Interviewer: The target is an Activator of Hsp90 ATPase homologue 1/2-like C-terminal domain-containing protein from Bacteroidota: MTIPLNSPVEKVFGALTNDIPLWWTEMFEGISNKQGESFTIHFGESVFKQFRVQELEPNTKAVWYVEDSLLDIPSLENKKEWIGTTIIWEIIKKNNDTELQLTHMGLQPDVECYQICSDGWRQFTASLKSYVETGVGTPYLNSHEATTEITQ

The starting design is a 94-residue minibinder: DLEEIERRIRRFRSEMRSVRRQRQRAALLRRFYSELYAEAKSDKNSDPAEIEALAQIIESLARLARRKRRQYLRLLRQLQELKEMRSELRRRQQ

Predicted starting complex, target first:
Amino acid sequence: MTIPLNSPVEKVFGALTNDIPLWWTEMFEGISNKQGESFTIHFGESVFKQFRVQELEPNTKAVWYVEDSLLDIPSLENKKEWIGTTIIWEIIKKNNDTELQLTHMGLQPDVECYQICSDGWRQFTASLKSYVETGVGTPYLNSHEATTEITQ
Amino acid sequence: DLEEIERRIRRFRSEMRSVRRQRQRAALLRRFYSELYAEAKSDKNSDPAEIEALAQIIESLARLARRKRRQYLRLLRQLQELKEMRSELRRRQQ
């Protein structure tokens, strides 16, 4: 997945390492800006994902290894398909702007959750784009009154 | 006491909503004035004093947005600490 961003690479890298609660989910804990550390995100009480920051190259690359995950969604029999997968962000400078490349290694079209997870990536990469371009994202909110739609 | 922690969590969530709205408004206003600034800069008939005033408004909004972003992230860390305390108390009461 390739996403053009009207924002400098420094701001995009900062969003991936420091500002996850402002574009992805407010239900964030841990450390996302230091190689070897781990962070966890939640979408309510039934969905969580725990990542190890496997690689950080300033303004060019971030790699997250999925250490643990649960997508406790009624339509899924296998609720742990993210475990052992790797998320690769490549940040490419384009003049004063950025081309962001997202690769989720291990998430193939034939896995059970693929459509739900692909929809989630489309939603939250759009949130990331809005955040770095305007300062305003649309993260999952820390509230009992969140929508019933699954957002990863 | 679990009820006390729940009350504090609700207070922090309310404060976070307020700070989030203020940060978002500052960011949207900054974008609005940046568009006006770009239009004024490209117009040969624009008053230089007006261009300078727009630049000052944009910078003031940028500073406000940065302050509110820091405040928001600080509140989120404090809320995380409260949630960890809540989880520990729930385990001890089982």
């Amino acid at each position: 997945m390739t996403i053009p961003l009207n924002s400098p690479v420094e701001k995009v890298f900062g969003a991936l390492t420091n500002d996850i609660p402002l574009w992805w989910t407010e239900m964030f804990e841990g450390i996302s800006n230091k190689q070897g550390e781990s962070f966890t995100i939640h979408f309510g009480e039934s969905v969580f994902k725990q990542f190890r920051v496997q690689e950080l190259e300033p303004n060019t690359k971030a790699v997250w290894y999925v250490e643990d995950s649960l997508l406790d969604i009624p339509s899924l029999e296998n609720k742990k398909e993210w475990i052992g997968t790797t998320i690769i962000w490549e940040i490419i400078k384009k003049n004063n702007d950025t081309e962001l490349q997202l690769t989720h290694m291990g998430l193939q079209p034939d896995v059970e959750c693929y459509q739900i997870c692909s929809d989630g990536w489309r939603q939250f990469t759009a949130s990331l784009k809005s955040y770095v371009e305007t300062g305003v994202g649309t993260p999952y909110l820390n509230s009992h009154e969140a929508t019933t739609e699954i957002t990863q | 006491d679990l009820e006390e922690i729940e009350r504090r969590i609700r207070r922090f969530r309310s404060e976070m909503r307020s700070v989030r709205r203020q940060r978002q408004r500052a960011a949207l206003l900054r974008r609005f004035y940046s568009e006006l600034y770009a239009e004024a800069k490209s117009d040969k008939n624009s008053d230089p004093a007006e261009i300078e005033a727009l630049a000052q408004i944009i910078e003031s909004l940028a500073r406000l947005a940065r302050r509110k972003r820091r405040q928001y992230l600080r509140l989120l860390r404090q809320l995380q600490e409260l949630k960890e305390m809540r989880s520990e108390l729930r385990r001890r009461q089982q």

Where do they meet?

Designer: Two binder helices lie against a target surface that includes helical Asp19, Pro21 and Leu22, the loop from Glu26 to Gly30, and the stretch from Thr134 to Glu145. All structures here are model-generated, and all effects on binding are predicted from them rather than measured.

Interviewer: In the first round, is the binder mutation L76V predicted to improve on the start?

Designer: Yes, greatly, and it becomes the running best. In helix 2, Leu76 rests against the target's Pro21 and Glu26, while valine keeps only Pro21. The shorter side chain may let the helices settle closer, since binder Met16 now reaches Glu26 and binder Leu79 reaches Asn142.

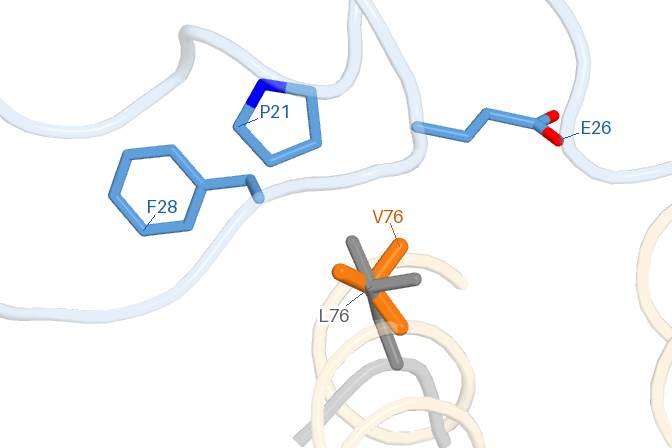
L76V near Pro21, Glu26 and Phe28, with the old side chain gray, the new one orange and target residues blue. Here and below, any dashes link polar atoms that lie close in one sampled model; the text goes by what most predictions agree on, which may be fewer bonds.

Interviewer: Would A27S hurt how the binder sticks?

Designer: Yes, it's predicted to hurt badly. Ala27, in helix 1, just grazes the target's Thr134 and Val136, and with serine no reliable placement emerges. A hydroxyl may be costly in that spot.

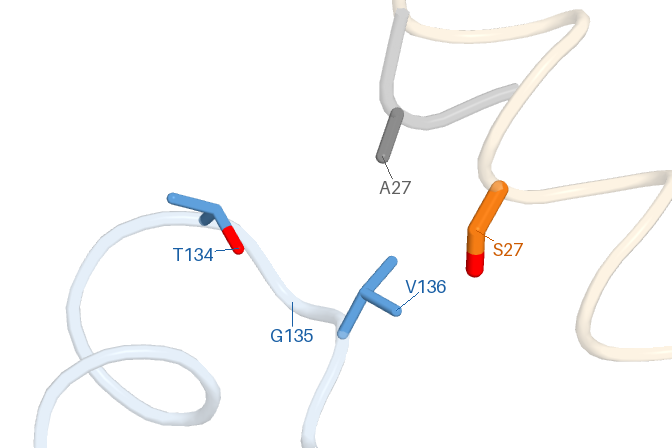
A27S near the target's Thr134, Gly135 and Val136.

Interviewer: If we make R23H, do we lose affinity?

Designer: Yes, predicted affinity falls. Arg23, in helix 1, hydrogen-bonds to the backbone of target Gly135, whereas histidine only brushes Leu22, Tyr131 and Gly135. New packing by binder Ala27, Leu28 and Tyr72 apparently doesn't compensate.

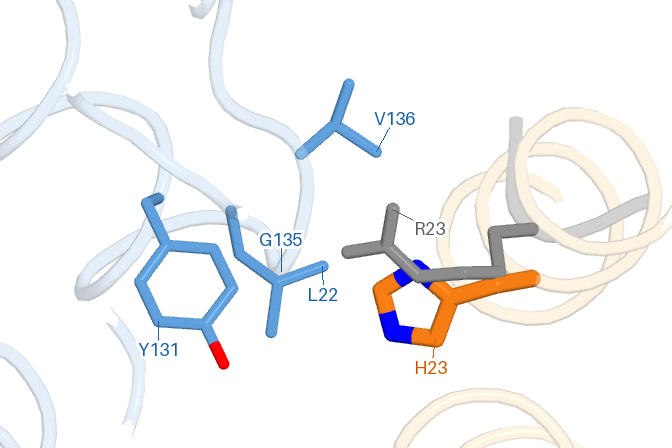
R23H near the target's Leu22, Tyr131, Gly135 and Val136.

Interviewer: Does R13T+R20I impair binding?

Designer: Yes, severely in the prediction, with no dependable pose. In helix 1, Arg13 hydrogen-bonds to the target's Asn142, while Arg20 forms a salt bridge with Glu26 and lies against Leu141. Both replacements are short and uncharged, but this round can't apportion blame.

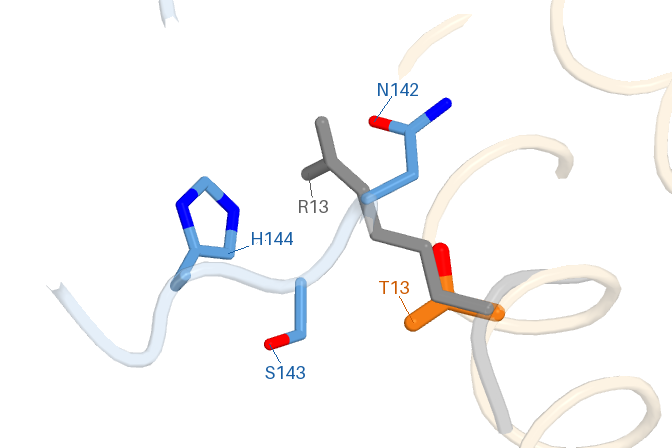
R13T, laid onto the earlier pose, near the target's Asn142, Ser143 and His144.

Interviewer: Predict the effect of R13I alone on complex formation.

Designer: It's predicted to be strongly disfavoured, again without a trustworthy pose. Isoleucine's side chain can't make arginine's hydrogen bonds to target Asn142, and changing this position is damaging even with Arg20 intact.

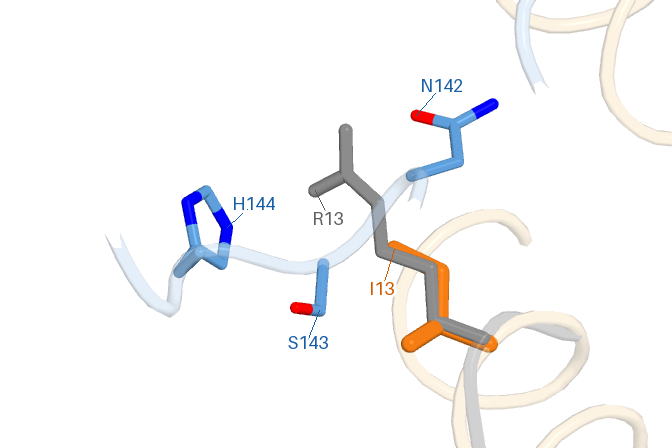
R13I, laid onto the earlier pose, near the target's Asn142, Ser143 and His144.

Interviewer: Good or bad for binding: R31N?

Designer: Good, by prediction, and it joins L76V in the running best. Arg31, in helix 1, has no lasting partner, but the compact amide of asparagine hydrogen-bonds to the backbone of target Thr134. That may anchor the helix: binder Arg23, Ala27 and Leu28 now pack against Leu22, Gly135 and Val136, respectively. Meanwhile, binder Arg13 gives up hydrogen bonding to Asn142, and Leu73 leaves Leu22.

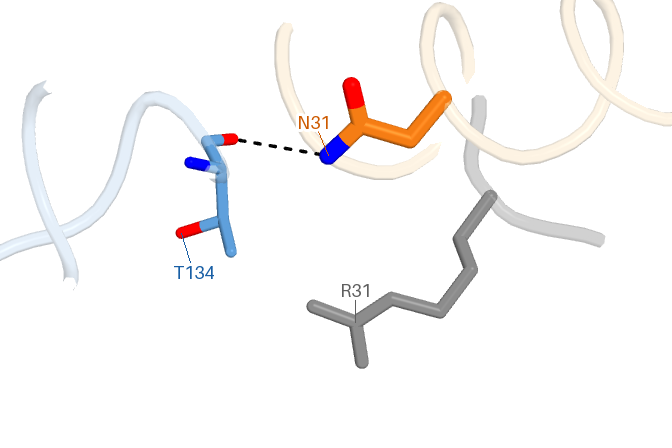
R31N near the target's Thr134.

Interviewer: On this new background, is A27S predicted to be an improvement?

Designer: No, a large step backward, with no credible pose. Ala27 now sits against target Gly135, where a small nonpolar methyl probably fits better than a hydroxyl needing a partner.

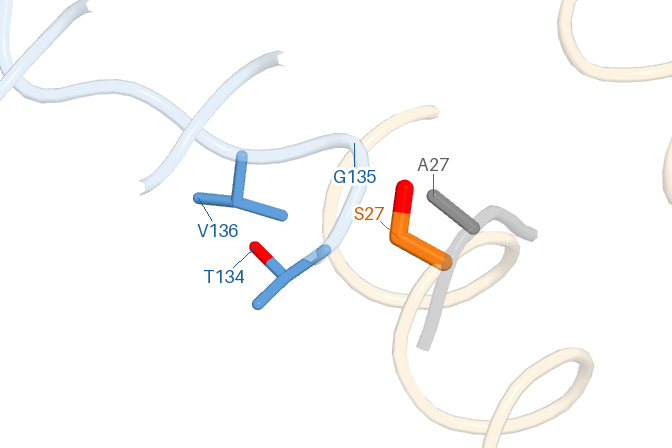
A27S, laid onto the earlier pose, near the target's Thr134, Gly135 and Val136.

Interviewer: Would A27P hurt?

Designer: Yes, it's expected to hurt greatly, and the binder's placement is again uncertain. Proline lacks the backbone hydrogen a helix needs, so it may distort helix 1 just where alanine meets target Gly135.

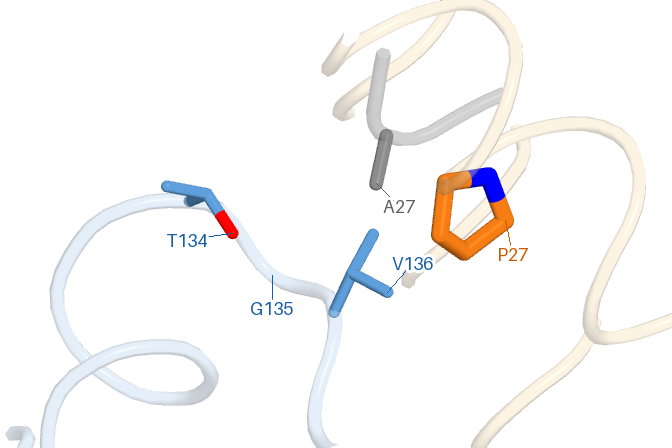
A27P near the target's Thr134, Gly135 and Val136.

Interviewer: If we make K83F, do we lose affinity?

Designer: Yes, computed affinity falls sharply. Lys83, in helix 2, hydrogen-bonds to target Asn142. Phenylalanine can't, and instead lies on Pro21 and Leu22 with the binder docked differently. The ring may favour that greasy patch at the expense of the earlier arrangement.

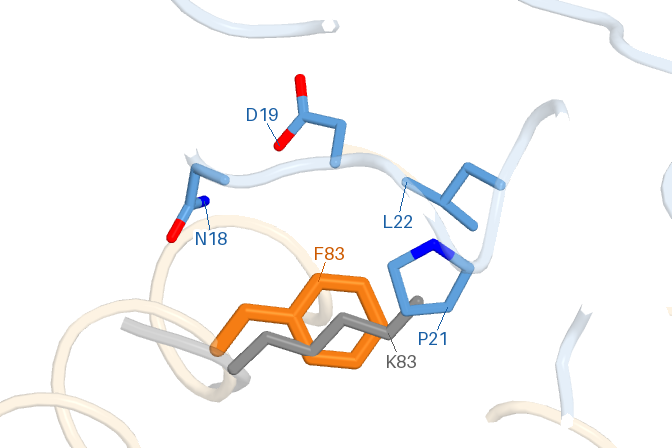
K83F, with the old binder laid onto the new pose, near the target's Asn18, Asp19, Pro21 and Leu22.

Interviewer: Does K41A impair binding?

Designer: No, predicted binding is about the same, and the running best stays. Neither residue at this helix 1 position engages the target steadily. A salt bridge between binder Arg86 and target Glu45 disappears at no evident cost.

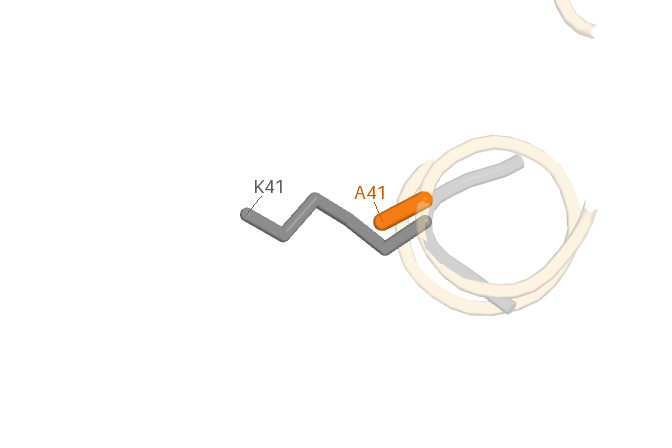
K41A, with no target residue close enough to draw.

Interviewer: What does R23T do to complex formation?

Designer: It's predicted to be heavily disfavoured, and no convincing pose is found. Arg23 now spans the target's Leu22 and the Gly135 backbone. Threonine is probably too short for that, and its branching near the backbone suits helices poorly.

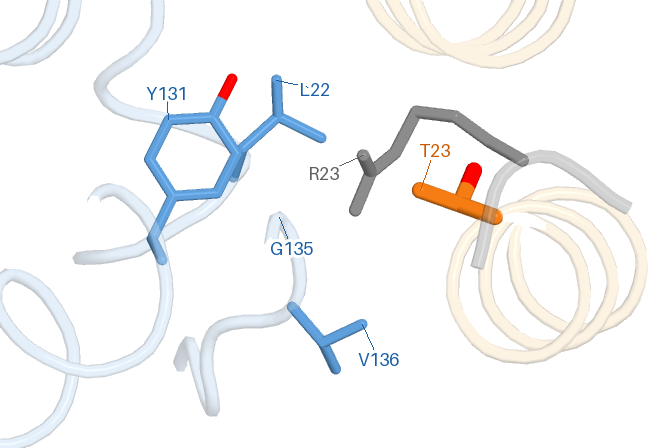
R23T, laid onto the earlier pose, near the target's Leu22, Tyr131, Gly135 and Val136.

Interviewer: Good or bad: R86A?

Designer: Very bad, in the model. Arg86, in helix 2, loses its salt bridge with target Glu45, alanine finds no steady partner, and the binder repositions. That bridge also vanished with K41A, harmlessly, so the contact alone doesn't explain this.

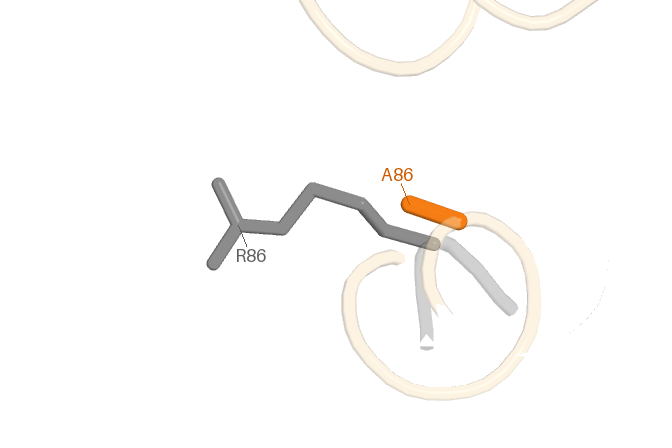
R86A, with the old binder laid onto the new pose and no target residue close enough to draw.

Interviewer: With Asn31 present, is R13I predicted to beat the running best?

Designer: No, it falls far behind. Arg13 now only skims target Asn142, yet isoleucine, with no stable contact, brings a different pose. Arginine's reach or charge may matter more than that light touch suggests.

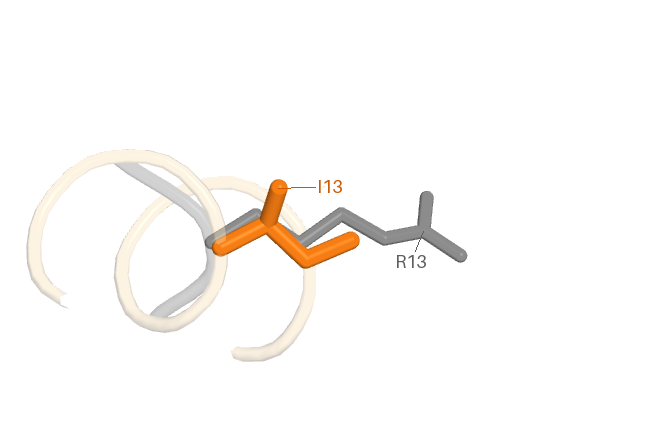
R13I, with the old binder laid onto the new pose and no target residue close enough to draw.

Interviewer: Would R23I hurt?

Designer: Yes, it's predicted to hurt a lot. Isoleucine loses arginine's hydrogen bond and only grazes the target's Leu22, Gly135 and Val136. Binder Ala27, Leu28 and Asn31 lose their holds too, suggesting that a branched side chain unsettles this whole stretch.

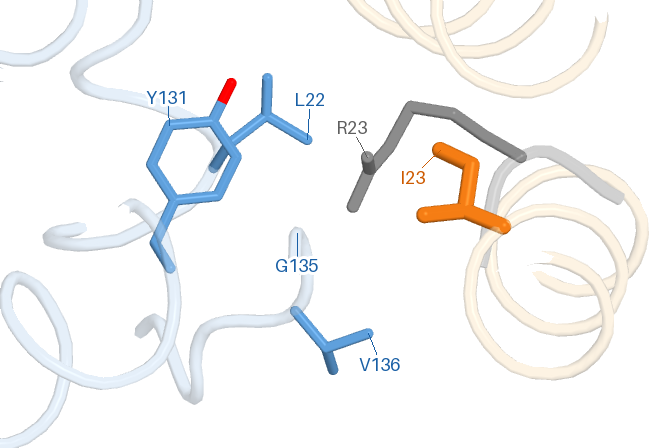
R23I near the target's Leu22, Tyr131, Gly135 and Val136.

Interviewer: If we make R23H on this background, do we lose affinity?

Designer: No, predicted affinity is roughly kept, and the running best is unchanged. Histidine again trades the hydrogen bond for light contact with the target's Leu22, Tyr131 and Gly135, and binder Leu79 leaves Asn142. Asn31's grip survives, perhaps making arginine's bond less necessary than before.

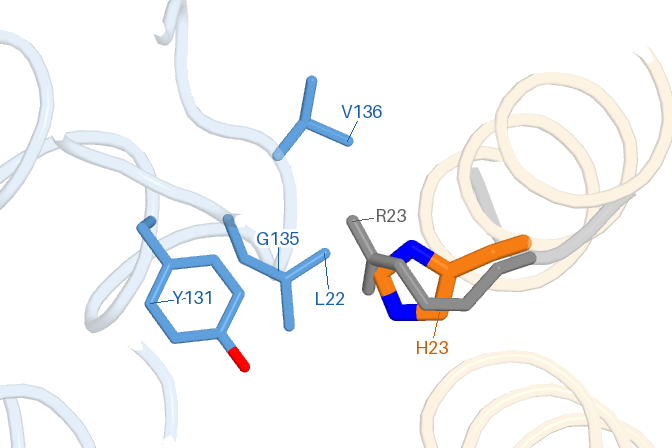
R23H near the target's Leu22, Tyr131, Gly135 and Val136.

Interviewer: Does R13Q impair binding?

Designer: Yes, predicted binding is much weaker. Arginine's faint contact with target Asn142 goes, glutamine makes no steady replacement, and the pose shifts. Polarity alone seems insufficient, which again points to length or charge.

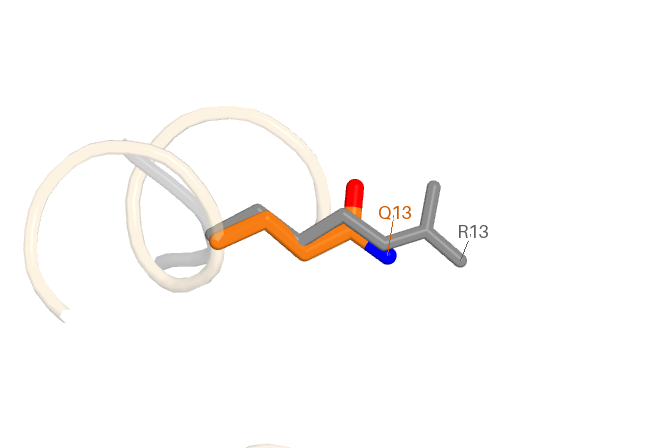
R13Q, with the old binder laid onto the new pose and no target residue close enough to draw.

Interviewer: Predict the effect of R77H+Q80A on complex formation.

Designer: It's predicted to be favoured, and both mutations are kept. In helix 2, Arg77 has no steady partner, while histidine packs against the target's aromatic Phe28. Gln80 rests on target Glu29, whereas alanine just brushes Phe28 and Glu29. Binder Glu84 also no longer sits near Glu29's like charge. Better packing and less repulsion could both help, but neither mutation can be credited separately.

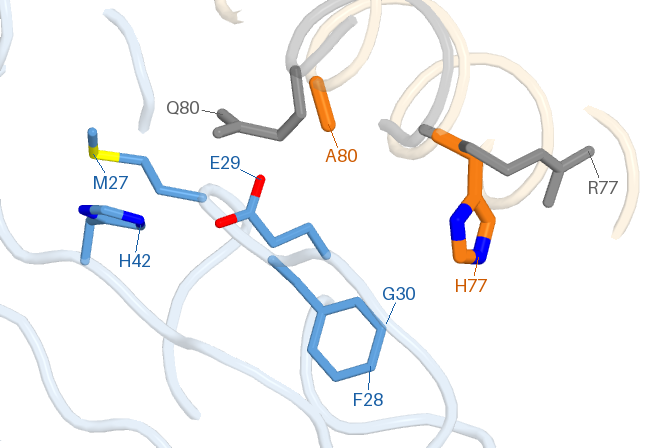
R77H+Q80A near the target's Met27, Phe28, Glu29, Gly30 and His42.

Interviewer: Which design comes out best?

Designer: The one carrying L76V+R31N+R77H+Q80A, with a confidently modelled interface and far better predicted binding than the start: DLEEIERRIRRFRSEMRSVRRQRQRAALLRNFYSELYAEAKSDKNSDPAEIEALAQIIESLARLARRKRRQYLRLVHQLAELKEMRSELRRRQQ

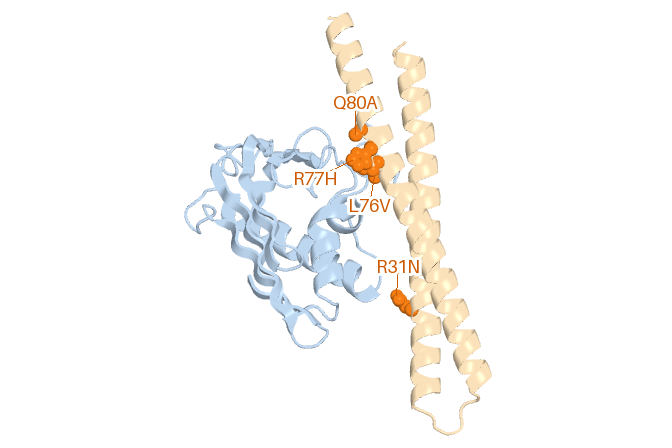
The final complex, with the target pale blue, the binder pale orange and the changed side chains as orange spheres.

Interviewer: So what does this target want from a binder?

Designer: On helix 1, the predictions favour a close fit to target residues 134 to 136: alanine at 27, a compact hydrogen-bonding asparagine at 31, and packing from Gln24 and Leu28. Arginine suits 23, though histidine is tolerated alongside Asn31. Binder Met16 and Arg20 rest on Glu26 and Leu141.

On helix 2, they favour covering the target's Pro21, Leu22 and Phe28 with Tyr72, Leu73, a small nonpolar valine at 76, and His77, introduced together with Ala80.

Long, positive side chains suit the target's acidic edges. In the final model, binder Arg69 pairs with Asp19, while Arg13 and Lys83 both reach Asn142 and Glu145.

The predictions argue against serine or proline at 27, threonine or isoleucine at 23, phenylalanine at 83, and shorter, neutral replacements for Arg13 or Arg86, even where the arginine's contacts look dispensable.